Interviewer: The target is the cell division protein FtsQ/DivIB from Clostridioides difficile: INLNENIFAYNFKDMKNKLIKNPYIENVEIKRKLPNKIIISLKEKEIFAVLKDEDNYCYINKKGNLLEELRGYNESKKELIVDVDYSVDDNKSIKFKNYKTKENVFKTLTYLKEEGIYRKINYVNLK

The starting nanobody is: DVQLVESGGGLVQPGGSLRLSCAASESILRKYVMAWYRQGPGEQRELVAVILPTGIQAYADSVKGRFTISRDNAKNMVYLLMSNLRPEDTAVYYCNRLGRGPWGQGTQVTVSS

Here is the predicted structure of the unmutated complex.
Amino acid sequence: INLNENIFAYNFKDMKNKLIKNPYIENVEIKRKLPNKIIISLKEKEIFAVLKDEDNYCYINKKGNLLEELRGYNESKKELIVDVDYSVDDNKSIKFKNYKTKENVFKTLTYLKEEGIYRKINYVNLK
Amino acid sequence: DVQLVESGGGLVQPGGSLRLSCAASESILRKYVMAWYRQGPGEQRELVAVILPTGIQAYADSVKGRFTISRDNAKNMVYLLMSNLRPEDTAVYYCNRLGRGPWGQGTQVTVSS
Repeated sequence: INLNENIFAYNFKDMKNKLIKNPYIENVEIKRKLPNKIIISLKEKEIFAVLKDEDNYCYINKKGNLLEELRGYNESKKELIVDVDYSVDDNKSIKFKNYKTKENVFKTLTYLKEEGIYRKINYVNLK
Repeated sequence: DVQLVESGGGLVQPGGSLRLSCAASESILRKYVMAWYRQGPGEQRELVAVILPTGIQAYADSVKGRFTISRDNAKNMVYLLMSNLRPEDTAVYYCNRLGRGPWGQGTQVTVSS
């Protein structure tokens, strides 16, 4: 991105904060390359698994954070599905039935990835 | 080394049910992820279901909703309840500590009319 002559008027912290609000962005680096350039480097979050509760689906990242609520989902896509009681609150945060359920989701996701079995096992029932 | 002995296989008609059992020689099953695998004629051994130390169950897409893995730590047993069996479920079934040898003899499941 080329900036006009007011390069010092930009608040990089504010720009970074706006960019990181996108749930698919994990990290943002912003650097000046004088005289007239800003370099923005982005790291994107990966879709790790699908949470399912009846007909409600959402994508989550590897830390269990909400990436996107889905309208309709095709289970033949062979993505990792976690069948669990959950909801999404007004702050776009995932809420589980209780703390134990949340702990079980995170432990399961971590275990499947560390053991490398997520490609073979694609359905987890936590209900 | 823990010895694992599979049993409960047999001949069953399509739509039928079987319960497979896996007996461990030692009482350490609660510490490990236990798994069922199967190997069809001329095919590679494939992972079917796992049960974590926490009791959480996970399944391959081909068997979800039809198979249930469970364990009884007091009896040192792991089970695979198979329902609504199909001809493609025909295989030798193995119980294992998530691919960490050694493998047992397995138990044959044949689904045929």

Every structure and binding outcome discussed here is a computer prediction, not a measurement.

The first design makes the change Thr54→Asn in the nanobody's CDR2, numbering sequentially along each chain. What happens?

Designer: Predicted binding stays about the same. Threonine only grazes the target's Lys107, and asparagine grazes both that residue and Asn104. Elsewhere, the binder's Gln57 loses its backbone hydrogen bond to target Asn125, and its Ala58 loses contact with target Val124. The starting sequence remains the best design so far.

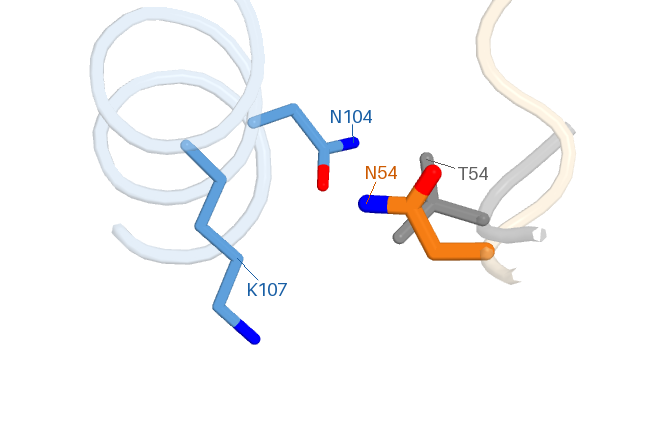
Thr54→Asn beside target Asn104 and Lys107, with the old side chain gray, the new one orange and target residues blue. Here and below, any dashes link polar atoms that lie close in one sampled model; the text follows the consensus of the predictions, so the two can differ.

Interviewer: What about Tyr59→His, further along CDR2?

Designer: It is predicted to impair binding and is dropped. Tyr59 forms backbone-to-backbone hydrogen bonds with Asn122 and Tyr123 in a target strand, whereas the histidine variant cannot be placed reliably. Histidine offers the same backbone groups, so those bonds alone don't explain the loss.

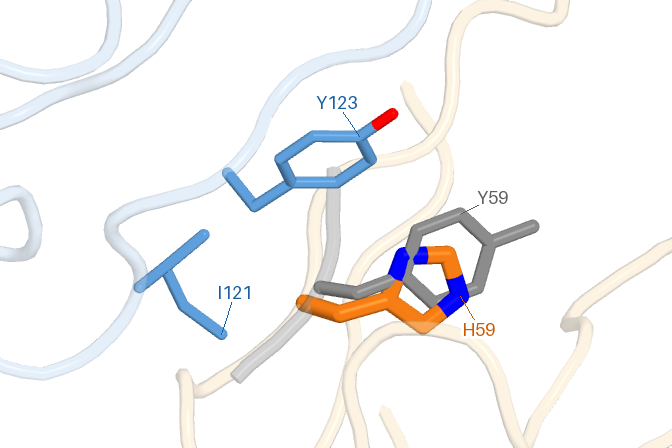
Tyr59→His with target Ile121 and Tyr123.

Interviewer: And Arg100→Lys in CDR3?

Designer: The modelled interface holds roughly level, and the change is not kept. Arginine forms a salt bridge with the target's Glu115, while lysine, though also positive, hardly reaches it. That suggests this salt bridge contributes little.

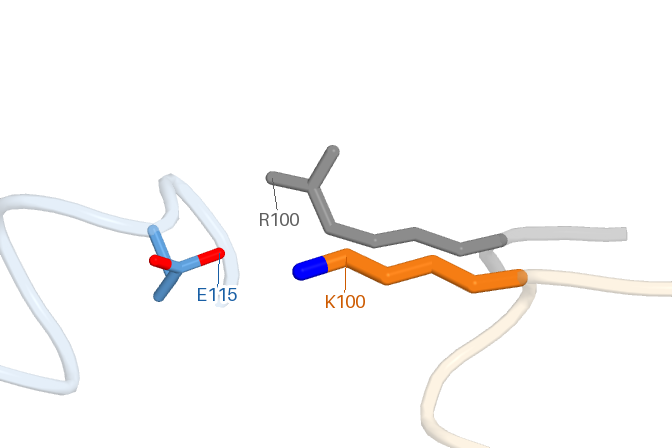
Arg100→Lys near target Glu115.

Interviewer: How do Leu52→Tyr and Ala58→His fare together in CDR2?

Designer: The modelled interface deteriorates sharply. Leu52 lies against Tyr111 on a target helix, and Ala58 against Val124 on the target strand; with the changes, no dependable binding arrangement emerges. Both replacements are larger and more polar, so crowding is plausible, but either could be responsible.

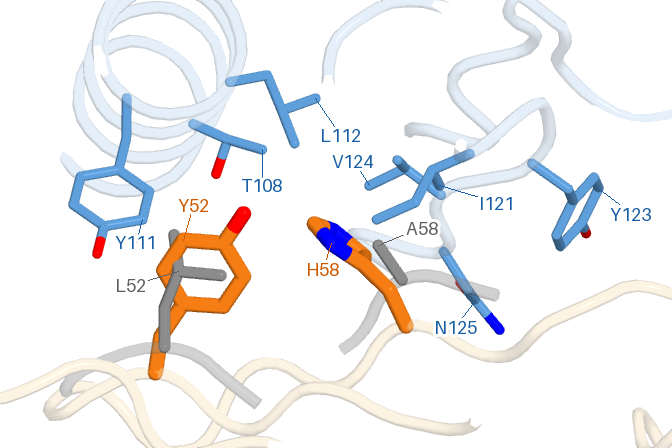
Ala58→His and Leu52→Tyr among target residues including Tyr111, Ile121 and Val124.

Interviewer: What does Tyr59→Asn do?

Designer: This change is predicted to impair binding. The backbone pairing with target Asn122 and Tyr123 gives way to an uncertain placement. Perhaps tyrosine's large ring supports the local shape of the nanobody in a way a small amide cannot.

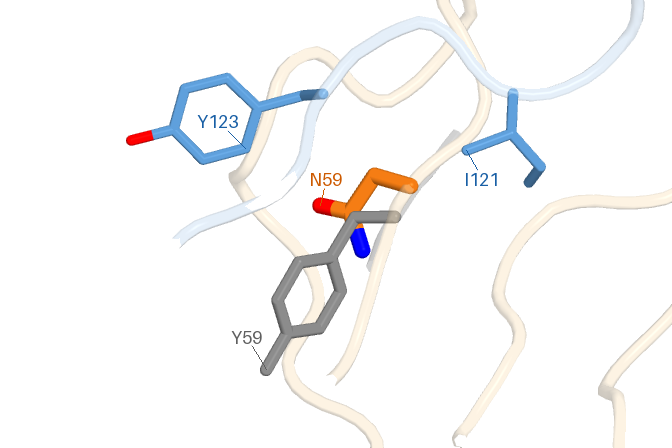
Tyr59→Asn alongside target Ile121 and Tyr123.

Interviewer: Next, Leu52→Ile, Ile56→Pro and Tyr59→Ala in CDR2 come with Leu98→Glu in CDR3.

Designer: Together they are predicted to impair binding severely, leaving no trustworthy pose. In the starting design, both leucines touch the target's Tyr111, Ile56 nestles against its Asn104, Thr108 and Leu126, and Tyr59 pairs with its strand. Proline could distort the backbone just before that pairing, and glutamate would bring a negative charge near target Glu115, but the effects can't be separated.

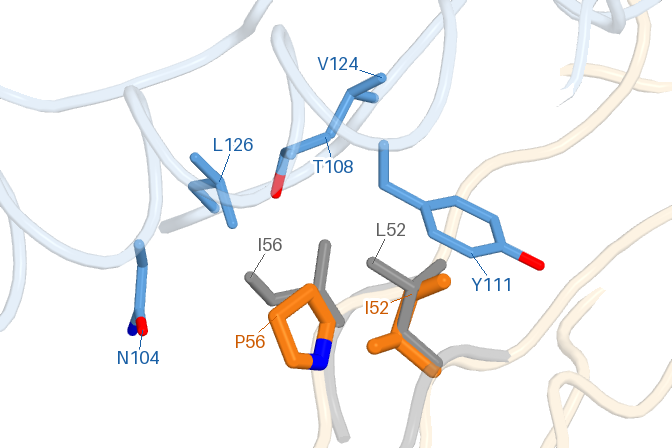
Ile56→Pro and Leu52→Ile laid onto the earlier design's pose, with target Asn104, Thr108, Tyr111 and Leu126.

Interviewer: What follows from Ile56→Leu with Ala58→Phe?

Designer: The modelled interface deteriorates greatly, and the nanobody's position becomes uncertain. Ile56 reaches both the target's helix and its Leu126, while Ala58 offers just a methyl group to target Val124. A differently branched chain or a bulky ring may not fit there.

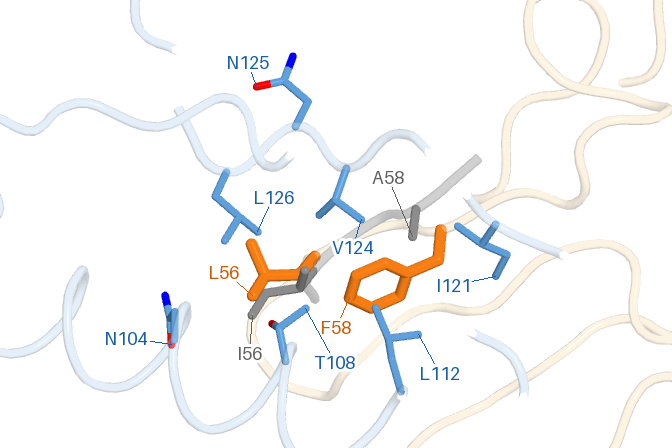
Ala58→Phe and Ile56→Leu amid target residues including Thr108, Val124 and Leu126.

Interviewer: Take Val50→Phe, Ile56→Thr, Tyr59→Met and Arg100→Glu together.

Designer: That combination is predicted to impair binding heavily. The original residues supply packing against target Ile121 and Leu126, the strand pairing and the salt bridge to target Glu115; the variant has no reliable placement. Extra bulk at 50, polarity at 56, a lost ring at 59 and reversed charge at 100 could each contribute.

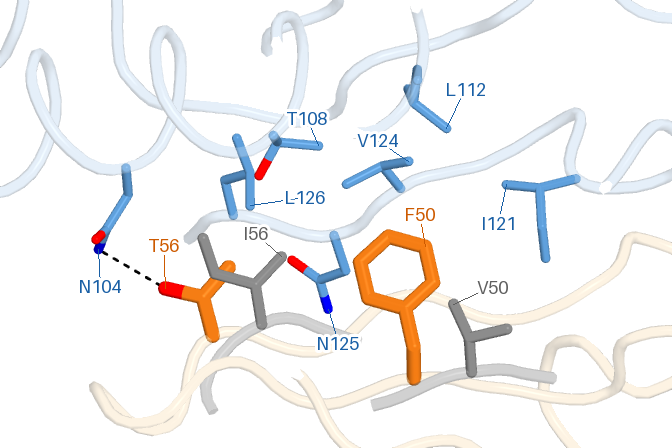
Ile56→Thr and Val50→Phe with target residues including Thr108, Ile121 and Leu126.

Interviewer: And Val50→Asp alone, in CDR2?

Designer: The modelled interface deteriorates severely, with no convincing pose. Valine makes a hydrophobic contact with the target's Ile121. Aspartate would probably have to shed water there without a partner for its charge, which is costly.

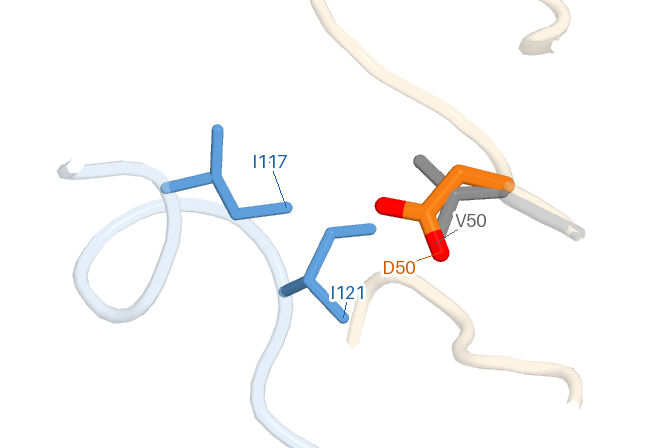
Val50→Asp laid onto the earlier design's pose, beside target Ile117 and Ile121.

Interviewer: How about Tyr59→Phe with Leu98→Met?

Designer: The pair is predicted to impair binding. Tyr59 pairs with the target strand and Leu98 rests against target Tyr111, Glu115 and Ile117, but neither replacement can be placed with confidence. Phenylalanine lacks only the hydroxyl, and methionine is still hydrophobic, though more flexible; either difference might matter. The starting sequence is still the best design so far.

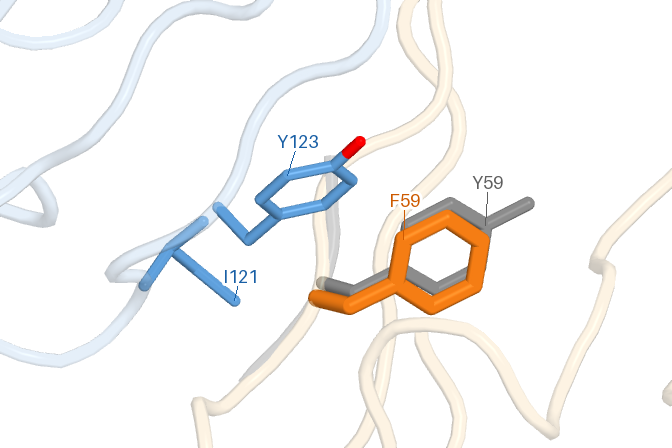
Tyr59→Phe next to target Ile121 and Tyr123.

Interviewer: What happens with Gln57→Thr in CDR2?

Designer: It is predicted to improve binding, giving a new best design so far. Both residues make the same backbone hydrogen bond with target Asn125, so that contact doesn't explain the gain. Threonine favors extended strands, which might steady the pairing, or a shorter side chain may simply suit this spot.

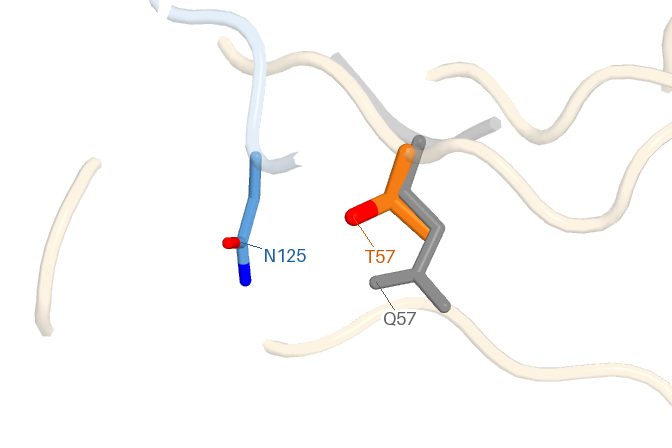
Gln57→Thr beside target Asn125.

Interviewer: On that background, what comes of Ile56→Val, Thr57→Asp, Tyr59→His and Leu98→Met?

Designer: The modelled interface deteriorates markedly, and all four are discarded. Beforehand, Ile56 touches target Asn104 and Leu126, Thr57 and Tyr59 pair with the strand, and Leu98 meets target Tyr111 and Ile117. Afterwards the pose is unreliable. Histidine at 59 is a suspect, being unfavorable on its own, but the others may add to the loss.

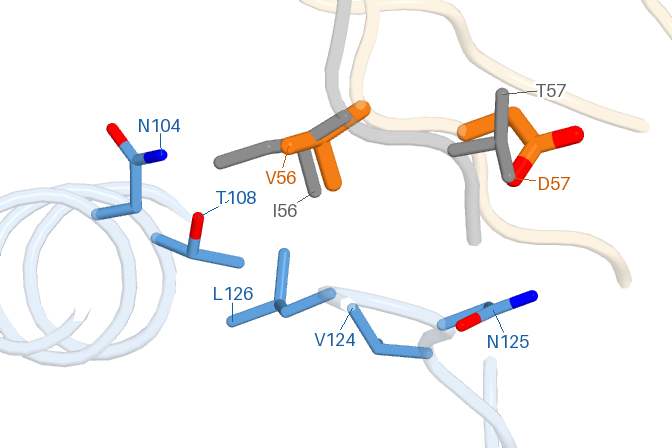
Ile56→Val and Thr57→Asp with target residues including Asn104, Asn125 and Leu126.

Interviewer: What about Ile56→Leu by itself?

Designer: It is predicted to impair binding severely, so isoleucine stays. The packing against target Asn104 and Leu126 gives way to an uncertain arrangement. These side chains are equal in size and similarly hydrophobic, which points to shape: isoleucine branches at the first side-chain carbon, leucine one carbon further out.

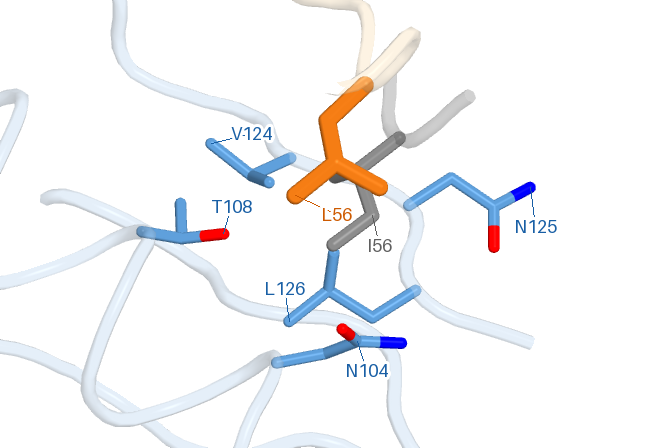
Ile56→Leu among target residues including Asn104, Thr108 and Leu126.

Interviewer: Now Val33→Thr in CDR1 comes with Thr54→Asn. What is the result?

Designer: The modelled interface improves, and both changes carry forward. Threonine keeps valine's packing against target Tyr111 and adds a hydrogen bond to it. Asn54 brushes target Asn104, where Thr54 has no consistent contact in this background, and the binder's Leu52 regains contact with Tyr111. The hydrogen bond is a plausible contributor, but no design isolates Val33→Thr.

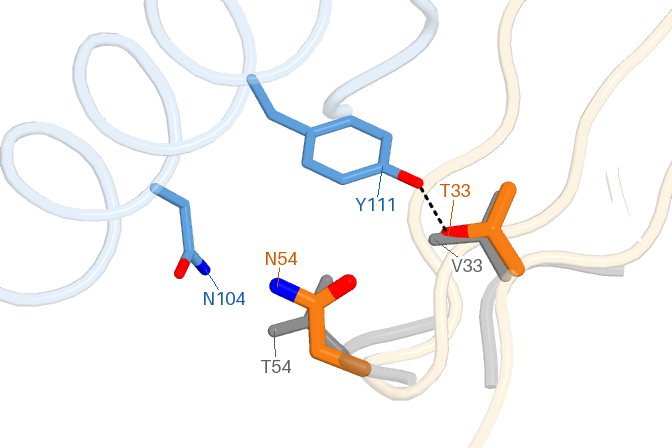
Val33→Thr and Thr54→Asn with target Asn104 and Tyr111.

Interviewer: And Gly99→Asn in CDR3?

Designer: This is predicted to improve binding and becomes the best design so far. Glycine makes no lasting contact with the target, whereas asparagine hydrogen-bonds to both the backbone and the side chain of target Glu115. The binder's Arg100 loses its salt bridge to that glutamate, so the neutral amide's bonds appear to more than compensate.

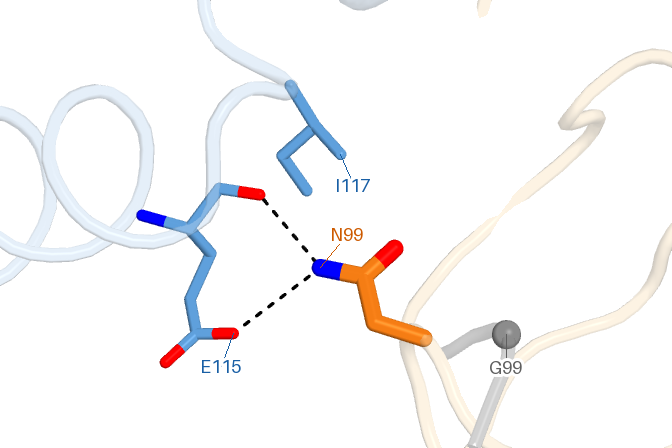
Gly99→Asn near target Glu115 and Ile117.

Interviewer: How do Thr33→Val, Asn54→Tyr, Ile56→Val and Thr57→Ser fare together?

Designer: With these the modelled interface improves, and all four are kept. Where asparagine only brushes target Asn104, Tyr54 lies against Asn104 and Lys107 and hydrogen-bonds to the backbone and side chain of target Thr108. Val56, branched at the same carbon as isoleucine, keeps the contacts with target Asn104 and Leu126 and adds Thr108, which the binder's Leu52 now touches too. Ser57 preserves the backbone bond to target Asn125.

Val33 still meets target Tyr111 but without the hydrogen bond, and Asn99 loses its bond to the side chain of target Glu115. Tyrosine's reach along the helix may outweigh those losses, though the gain belongs to the set as a whole.

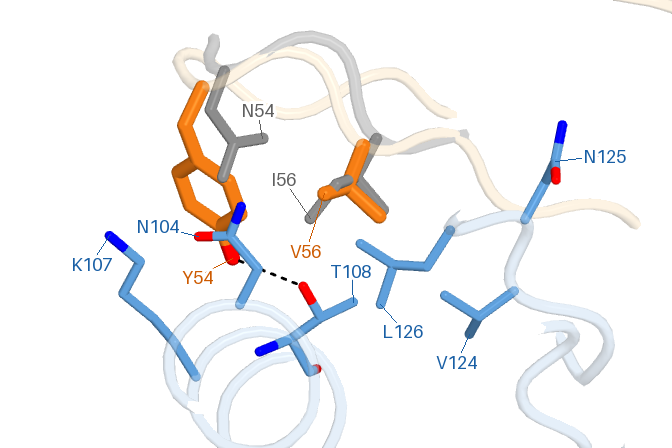
Ile56→Val and Asn54→Tyr with target residues including Asn104, Lys107, Thr108 and Leu126.

Interviewer: What does Leu98→Pro do?

Designer: It is predicted to impair binding greatly and is dropped. Leucine covers target Tyr111 and Ile117, while proline only skims Tyr111, and the binder's Val56 loses target Asn104. New contacts from binder Leu47, Ala58 and Tyr59 to target Lys120, Ile121 and Tyr123, respectively, don't make up for it. Proline probably lacks the reach for this hydrophobic patch and may also bend CDR3.

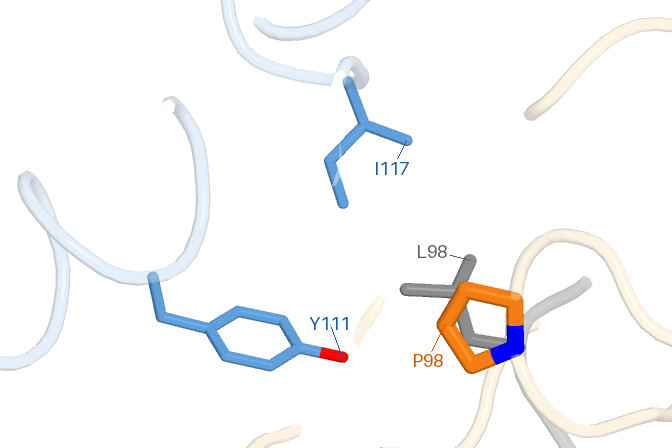
Leu98→Pro beside target Tyr111 and Ile117.

Interviewer: And Tyr59→Ala on its own?

Designer: The modelled interface deteriorates sharply, so tyrosine stays. In place of the backbone bonds to target Asn122 and Tyr123, there is no dependable pose. Alanine could in principle make those bonds, which again suggests that the tyrosine side chain helps hold this segment in position.

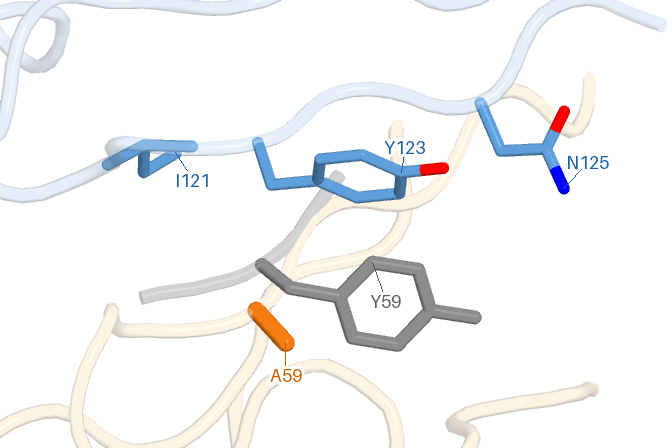
Tyr59→Ala with target Ile121, Tyr123 and Asn125.

Interviewer: What about Leu52→Gly, Tyr54→Asp, Val56→Ile and Tyr59→Ser?

Designer: They are predicted to impair binding severely, and none is kept. Leu52, Tyr54 and Val56 together cover the target helix from Asn104 to Tyr111, and Tyr59 pairs with the strand; the variant cannot be placed reliably. Losing three large side chains probably removes much of that support. Isoleucine at 56 is tolerated in earlier designs, but the individual effects are unresolved.

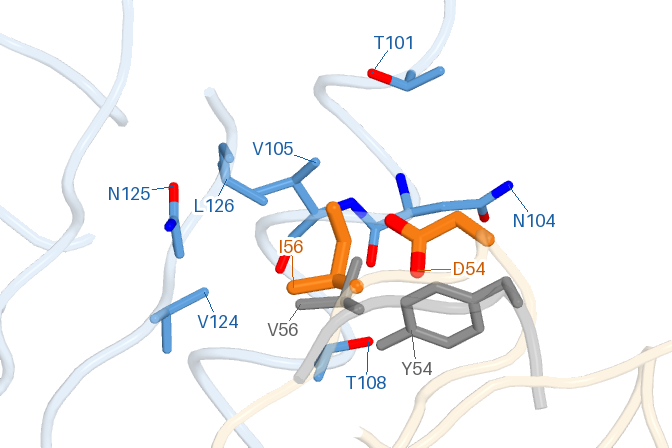
Val56→Ile and Tyr54→Asp among target residues including Asn104, Thr108 and Leu126.

Interviewer: Which design is the best overall?

Designer: The one that differs from the start by Thr54→Tyr, Ile56→Val, Gln57→Ser and Gly99→Asn. Together these are predicted to improve binding greatly, and the interface is modelled with confidence. Its sequence is: DVQLVESGGGLVQPGGSLRLSCAASESILRKYVMAWYRQGPGEQRELVAVILPYGVSAYADSVKGRFTISRDNAKNMVYLLMSNLRPEDTAVYYCNRLNRGPWGQGTQVTVSS

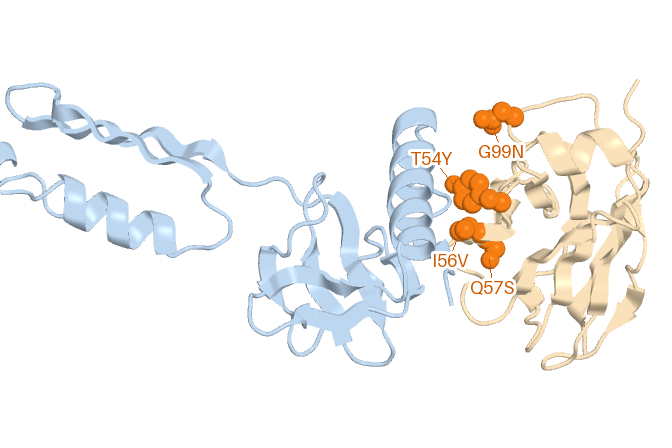
The whole final complex, with the target pale blue, the binder pale orange and the side chains that differ from the start as orange spheres.

Interviewer: So what does this target want from a binder?

Designer: The predictions favor a CDR2 that pairs with the target's strand while covering the neighboring helix. Binder positions 57 and 59 supply backbone bonds to target Asn122, Tyr123 and Asn125. The better designs have a small hydroxyl-bearing residue at 57, alanine at 58 and tyrosine at 59. Along the helix, the favored combination is leucine at 52, tyrosine at 54 and valine at 56, where isoleucine also fits.

Hydrophobic side chains carry much of the rest: binder Val33 and Leu98 against target Tyr111, Leu98 also against target Ile117, and Leu47 and Val50 against target Ile121. In the framework, Asp61 touches target Lys78 and Asn122, and Lys64 forms a salt bridge with target Glu75, though no change probes either. Asparagine at 99 is favored when introduced, but its bonds to target Glu115 are not a firm part of the final interface, and the salt bridge from Arg100 looks dispensable.

The predictions argue against aspartate at 50, leucine at 56, proline at 98 and replacing Tyr59. Bulky rings at 58 also look risky, although they appear only alongside other changes.